Researcher: The target is a DUF4440 domain-containing protein from Pseudomonadota: MPSHVETLIALECSLHEPQIRCSAERLGARLHEQFREFGRSGAVYNRLSILAQVANADVQPTIWAQDFALETLSDDLALLTYRSAHIDQNGQLHRHTNRSSLWQWTDDGWQMRFHQGTPTEAFEKKTTEIGPHCVNGLT

The starting binder is a nanobody, numbered sequentially along its chain: QVQLVESGGGLVQAGGSLRLSCAASGSDVSKLSFGWYRQAPGKQRELVAAIFTSGFAAYADSVKGRFTLSRDNAKNTVYLQMNSLKPEDTAVYYCNVLFSDDYWGQGTQVTVSS

This is the structural model for those sequences.
């Protein structure tokens, strides 16, 4: 059902926002109890350890995300893939990453069940007119 | 420099309760985020509970519903209330500031017999 794509993109992008990422309570509300993550470095996180890591964050980079694709796997399970990068002071992209998120519908709404980031080659930054994207820190 | 002292461990039968204490000196506990970690023999130290400056607490799935973190600012102390204890909870328990990289105390032993 296409009704979920805009919702899940919005939820994914909200996790890049400083006001969400600096709040363990707000971030925790979007993470499934059994959440796991394989980070860009190969580090493994669970819900509690990812929340602890976010609590140490002082200054957050501006995160650019584009090329979102959603695949509904079942009534309560969706796979969201996209590419992300950090935007530096000069507007240039670095830390280019292929991203996948597994979102699960629960009694508490959509919660991220799994996330993985894998380093990738540089890609061209797209404008709004090319396809779905988000940039934290613009709102 | 923050100094942390864990206490309150002991031997308890399965189903029992213990309250661990983490007494802090050198800093105000209300301004720090804390974690309780545990390490069983032959295993890595794992974070089991965290309390943030906002008062929000989060727990590992294996202890959620049984363990409760709290903070007493008047006593400059963080507590871990451990209920419905199981033999697999047997470990040395440590507290630490989540932002700190050097402040591991001796820990406090919790042994849960079946």
């Amino acid at each position: 059902m296409p009704s979920h794509v805009e919702t899940l993109i919005a939820l994914e992008c909200s996790l890049h926002e400083p006001q969400i990422r600096c709040s363990a309570e707000r971030l925790g509300a979007r993470l499934h109890e059994q959440f796991r993550e394989f980070g860009r470095s190969g580090a493994v996180y669970n819900r509690l350890s990812i929340l602890a890591q976010v609590a140490n964050a002082d200054v957050q980079p501006t995160i650019w995300a584009q090329d979102f694709a959603l695949e509904t796997l079942s009534d309560d399970l969706a796979l969201l893939t996209y590419r992300s990068a950090h935007i530096d002071q000069n507007g240039q992209l670095h830390r280019h990453t292929n991203r996948s998120s597994l979102w699960q519908w629960t009694d508490d709404g959509w919660q991220m069940r799994f996330h993985q980031g894998t380093p990738t080659e540089a890609f061209e930054k797209k404008t709004t007119e090319i396809g779905p994207h988000c940039v934290n820190g613009l709102t | 420099q923050v100094q942390l002292v864990e206490s309150g461990g002991g031997l308890v039968q399965a189903g029992g309760s213990l309250r661990l204490s983490c007494a802090a000196s050198g800093s105000d506990v209300s301004k720090l985020s804390f974690g309780w970690y545990r390490q069983a023999p032959g295993k890595q130290r794992e974070l089991v509970a965290a309390i943030f400056t906002s008062g929000f607490a989060a727990y590992a799935d294996s202890v959620k519903g049984r363990f409760t973190l709290s903070r007493d600012n008047a006593k400059n102390t963080v507590y871990l209330q451990m209920n419905s204890l199981k033999p697999e909870d047997t470990a040395v328990y440590y507290c630490n500031v989540l932002f700190s990289d050097d402040y591991w105390g001796q820990g406090t032993q919790v042994t849960v017999s079946s």

Modeller: Every structure and binding effect here is computed, not measured.

Researcher: Ala58→Arg in the binder's CDR2 with Leu98→Ser in CDR3: keep or toss, binding-wise?

Modeller: Toss; predicted binding worsens greatly. In the starting design, Ala58 grazes the target's Arg47, Leu48 and Leu51, while Leu98 rests against target Ala52. The variant has no reliable placement on the target. Arginine may crowd the site and repel Arg47, and serine gives up a hydrophobic side chain, but their effects cannot be separated.

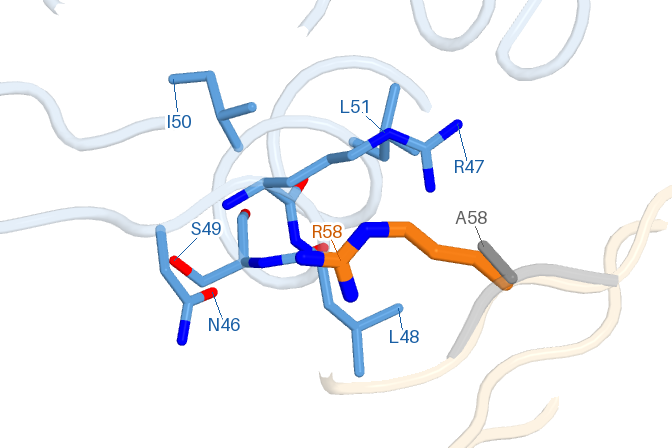
Ala58→Arg, overlaid on the earlier pose beside target residues Asn46 through Leu51, with the old side chain gray, the new one orange and the target's residues blue. These views use one predicted model apiece and draw its polar contacts as dashes; a bond that most other predictions lack is treated as absent in the text.

Researcher: Does the Tyr59→His variant, in CDR2, weaken or strengthen the binder's association with the target?

Modeller: It is predicted to weaken it. Tyr59 only brushes target Leu48, yet with histidine the bound arrangement becomes uncertain. So light a contact hardly explains the loss, though tyrosine may help support the binder's own structure.

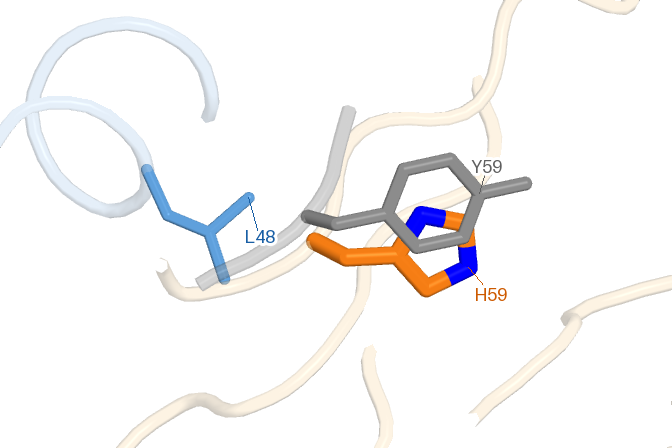
Tyr59→His, shown with target Leu48.

Researcher: If we make Phe52→Trp and Phe56→Tyr together in CDR2, do we lose affinity?

Modeller: No, predicted affinity rises, and this becomes the best design so far. Phe52 lies against the target's Ala24, Leu51 and Ala52. Tryptophan keeps Ala24 and Leu51 and adds a hydrogen bond to the backbone of target Ala55. Tyr56 retains phenylalanine's packing on target Ala24 and Glu25 and gains a hydrogen bond to target Arg47. Each substitution preserves an aromatic face while adding a polar group, and either or both could account for the gain.

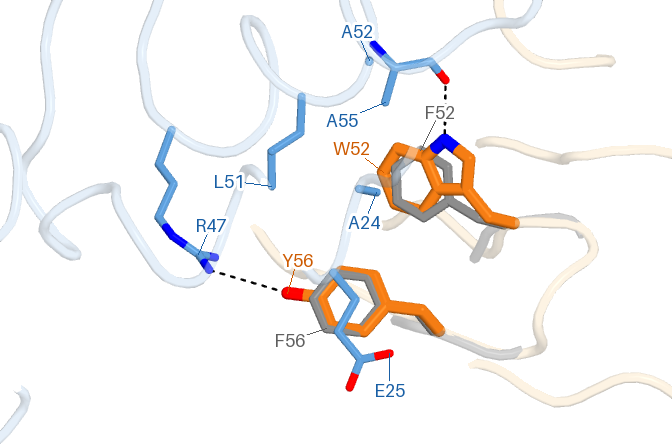
Phe52→Trp and Phe56→Tyr, with target Ala24, Glu25, Arg47, Leu51, Ala52 and Ala55.

Researcher: With those carried forward, is Ala58→Gly one to keep or toss?

Modeller: Toss; modelled binding is much worse. Glycine removes the methyl group that lightly meets target Arg47, Leu48 and Leu51, and no dependable complex emerges. That methyl may fill a small space, or glycine may leave the backbone too flexible.

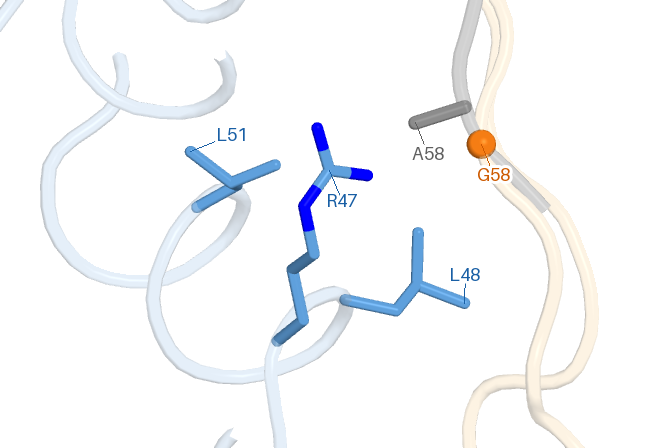
Ala58→Gly, with target Arg47, Leu48 and Leu51.

Researcher: Does Tyr56→Thr weaken or strengthen the association?

Modeller: It weakens it sharply in the prediction, leaving the binder's position unresolved. Threonine still has a hydroxyl, but it is probably too short to reproduce tyrosine's hydrogen bond to target Arg47, and it has no ring to lay across target Ala24 and Glu25.

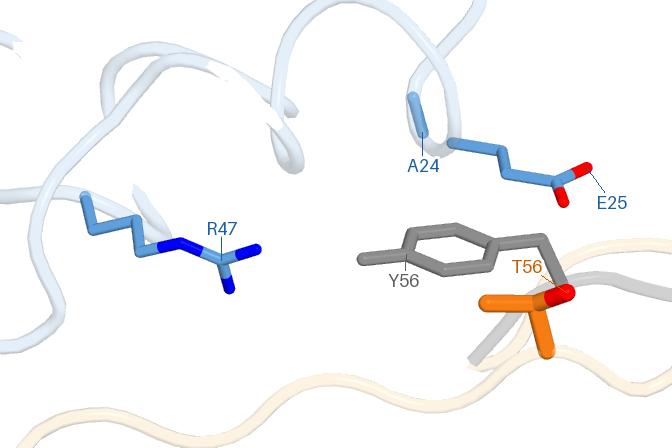
Tyr56→Thr, with target Ala24, Glu25 and Arg47.

Researcher: If we make Ala50→Ser in CDR2, do we lose affinity?

Modeller: Yes, predicted affinity falls steeply. Ala50 makes only glancing contact with target Leu48, and the serine variant finds no convincing fit. A hydroxyl beside that leucine might have to shed water without gaining a hydrogen-bond partner.

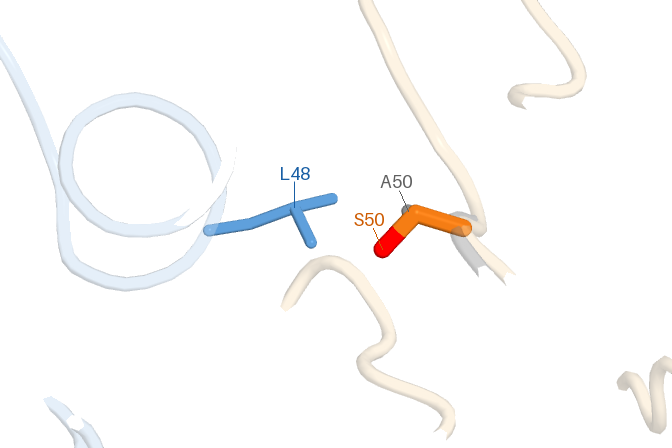
Ala50→Ser, overlaid on the earlier pose with target Leu48.

Researcher: Trp52→Met: keep or toss?

Modeller: Toss; computed binding worsens greatly. Trp52 covers target Ala24 and Leu51 and bonds to the backbone of target Ala55, whereas the methionine variant cannot be placed reliably. Methionine is hydrophobic but lacks the rigid ring and its NH donor, which suggests that hydrophobicity alone is not enough here.

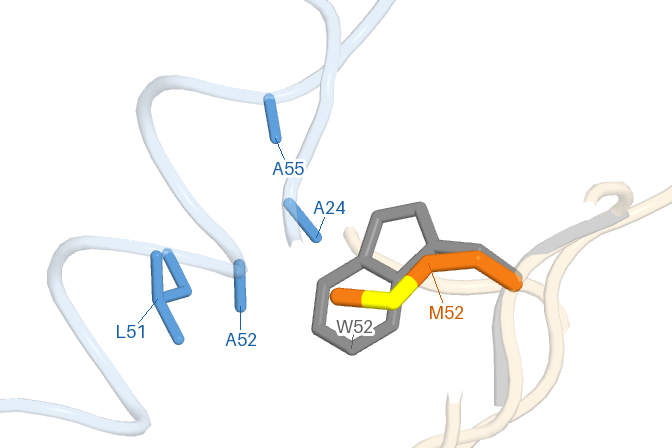
Trp52→Met, overlaid on the earlier pose with target Ala24, Leu51, Ala52 and Ala55.

Researcher: Does the Ala50→Pro variant weaken or strengthen the association?

Modeller: It is expected to weaken it severely. Alanine sits just within reach of target Leu48, and with proline there is no trustworthy binding geometry. Proline restricts the backbone and removes its amide hydrogen, so it may distort the start of CDR2.

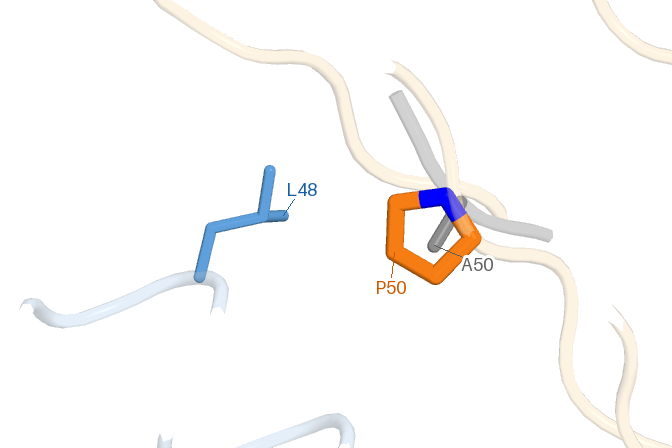
Ala50→Pro, shown with target Leu48.

Researcher: If we make Tyr59→Trp, do we lose affinity?

Modeller: Yes, modelled affinity falls. Tryptophan skims target Leu48 just as tyrosine does, but elsewhere the binder's Trp52 loses its hydrogen bond to the backbone of target Ala55. The larger ring may shift how CDR2 sits, passing the cost to another residue.

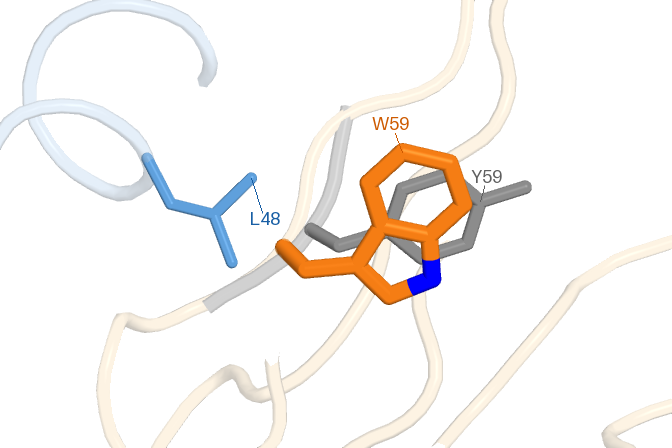
Tyr59→Trp, shown with target Leu48.

Researcher: Ala50→Leu: keep or toss, binding-wise?

Modeller: Toss; predicted binding is far poorer. Leucine could in principle extend alanine's faint contact with target Leu48, but the variant has no well-defined bound position. With serine and proline also faring badly, the likeliest reading is a tight space suited to a methyl group on an ordinary backbone.

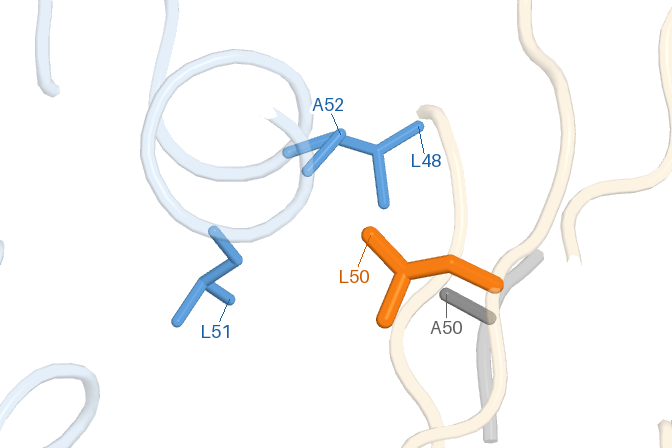
Ala50→Leu, with target Leu48, Leu51 and Ala52.

Researcher: Does Ser33→Asn, in CDR1, weaken or strengthen the association?

Modeller: It strengthens the predicted association and joins Trp52 and Tyr56 in the best design so far. Ser33 has no consistent contact with the target, while the longer asparagine forms a hydrogen bond with target Asn56. Amides make good partners because each can both donate and accept. The binder's Leu98 also gains a backbone hydrogen bond to Asn56, and its Trp52 picks up packing on target Ala52. These gains seem to outweigh binder Phe99 losing contact with Asn56 and binder Lys64 approaching the similarly charged target Arg47.

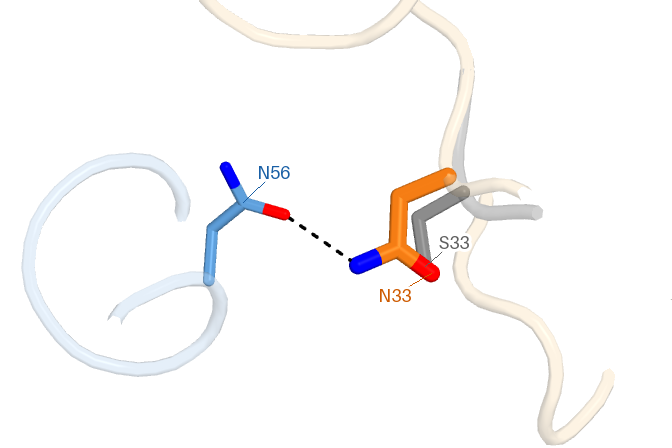
Ser33→Asn, shown with target Asn56.

Researcher: If we add Ala50→Phe and Leu98→Arg to that design, do we lose affinity?

Modeller: Yes, computed affinity drops a long way, and no credible pose remains. Phenylalanine puts a large ring where alanine just reaches target Leu48. Arginine puts a charge where leucine packs against target Ala52 and Asn56. The other position 50 variants make phenylalanine a suspect, but either substitution could be responsible.

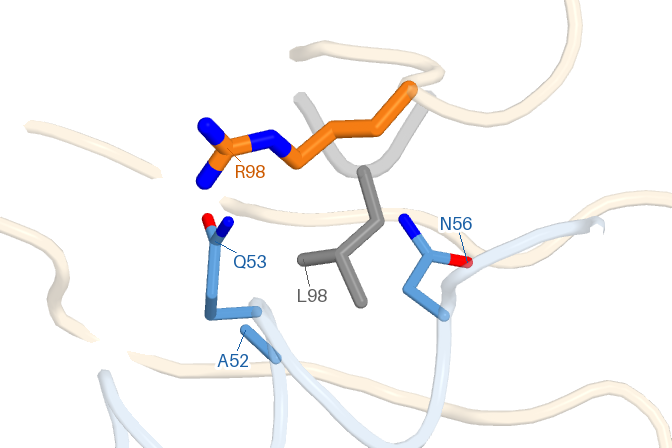
Leu98→Arg, with target Ala52, Gln53 and Asn56.

Researcher: Leu98→Val on its own: keep or toss?

Modeller: Toss; binding is predicted to be much worse. Yet valine keeps the packing on target Ala52 and Asn56 and the backbone hydrogen bond to Asn56, and the binder's Asn33 even gains packing on that residue. The contacts do not explain this result. Valine is shorter and branches closer to the backbone, which might alter the fit or the shape of CDR3.

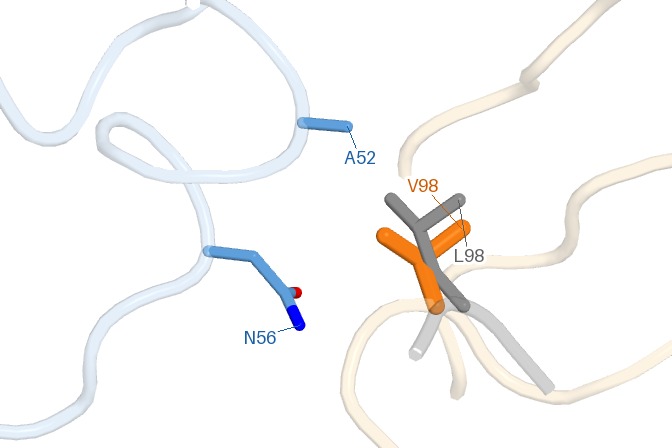
Leu98→Val, with target Ala52 and Asn56.

Researcher: Does combining Tyr59→Asn with Leu98→Lys weaken or strengthen the association?

Modeller: It weakens the modelled association greatly, and the binder's placement becomes doubtful. Asparagine removes the ring near target Leu48, while lysine brings a charge to leucine's spot against target Ala52 and Asn56. Both positions are sensitive to other single substitutions, so neither can take the blame alone.

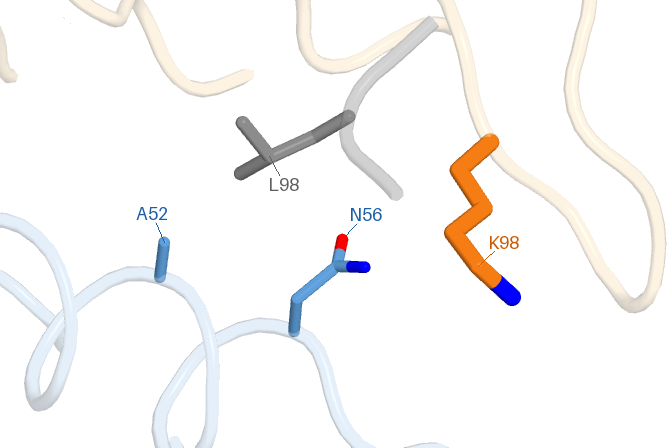
Leu98→Lys, overlaid on the earlier pose with target Ala52 and Asn56.

Researcher: If we make Phe99→Lys in CDR3, do we lose affinity?

Modeller: No, we are predicted to gain it, making this the best design so far. Before the substitution, Phe99 lies against target Ala52 and Gln53. Lysine keeps only Ala52, and the binder's Trp52 loses its own packing on that alanine, so the contacts do not account for the gain. Perhaps the position is partly exposed, letting lysine's carbon chain touch the target while its charged tip stays in water.

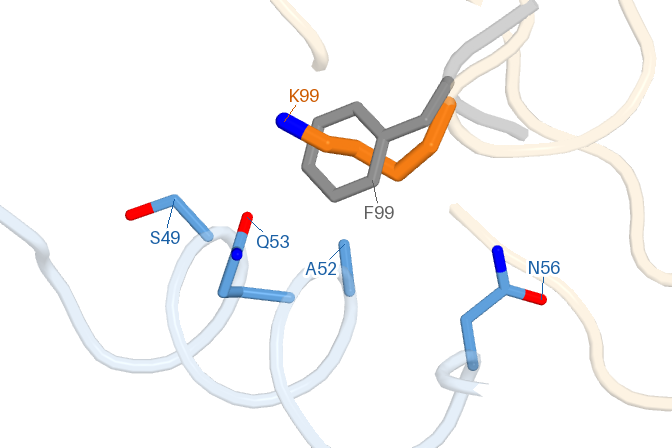
Phe99→Lys, with target Ser49, Ala52, Gln53 and Asn56.

Researcher: With Lys99 in place, do we keep or toss Tyr56→Arg?

Modeller: Toss; expected binding worsens sharply, with no clear bound arrangement. Arginine might seem a partner for target Glu25, but it gives up the ring that lies on target Ala24 and Glu25. It also replaces a hydrogen-bond partner for target Arg47 with a positive charge that may repel it.

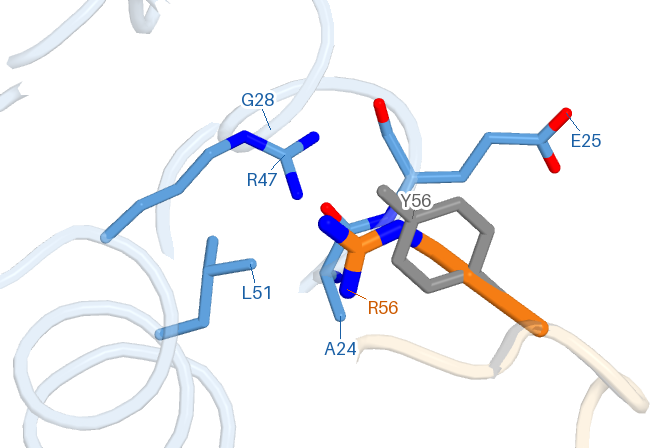
Tyr56→Arg, overlaid on the earlier pose with target Ala24, Glu25, Gly28, Arg47 and Leu51.

Researcher: Which design is best overall?

Modeller: The one carrying Ser33→Asn, Phe52→Trp, Phe56→Tyr and Phe99→Lys. Its predicted binding is far better than the starting design's, and its interface is modelled with confidence. Its sequence is: QVQLVESGGGLVQAGGSLRLSCAASGSDVSKLNFGWYRQAPGKQRELVAAIWTSGYAAYADSVKGRFTLSRDNAKNTVYLQMNSLKPEDTAVYYCNVLKSDDYWGQGTQVTVSS

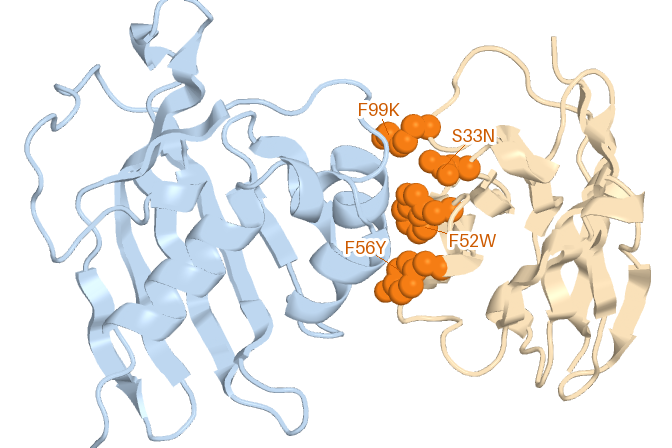
The whole final complex, with the target pale blue, the binder pale orange and the side chains that differ from the start as orange spheres.

Researcher: What does this target want from a binder?

Modeller: The predictions favor aromatic packing against its helices, supported by hydrogen bonds. In the binder's CDR2, that means Trp52 on target Ala24, Leu51 and Ala55, bonding to the Ala55 backbone, and Tyr56 on target Ala24 and Glu25, bonding to target Arg47. Around target Asn56, they favor an amide at binder position 33 and leucine at 98, where even valine is a poor replacement. Lysine is preferred to phenylalanine at 99. The framework contributes Leu47 against target Leu48 and a salt bridge from Lys64 to target Glu33, though no variant tests either.

The predictions also favor leaving the binder's Ala50, Ala58 and Tyr59 alone, however light their contacts look. They argue against bulk, a hydroxyl or proline at 50, glycine at 58, histidine or tryptophan at 59, and losing the rings at 52 and 56. Arginine at 58 and polar or charged residues at 98 look unpromising too, but that evidence comes only from paired substitutions.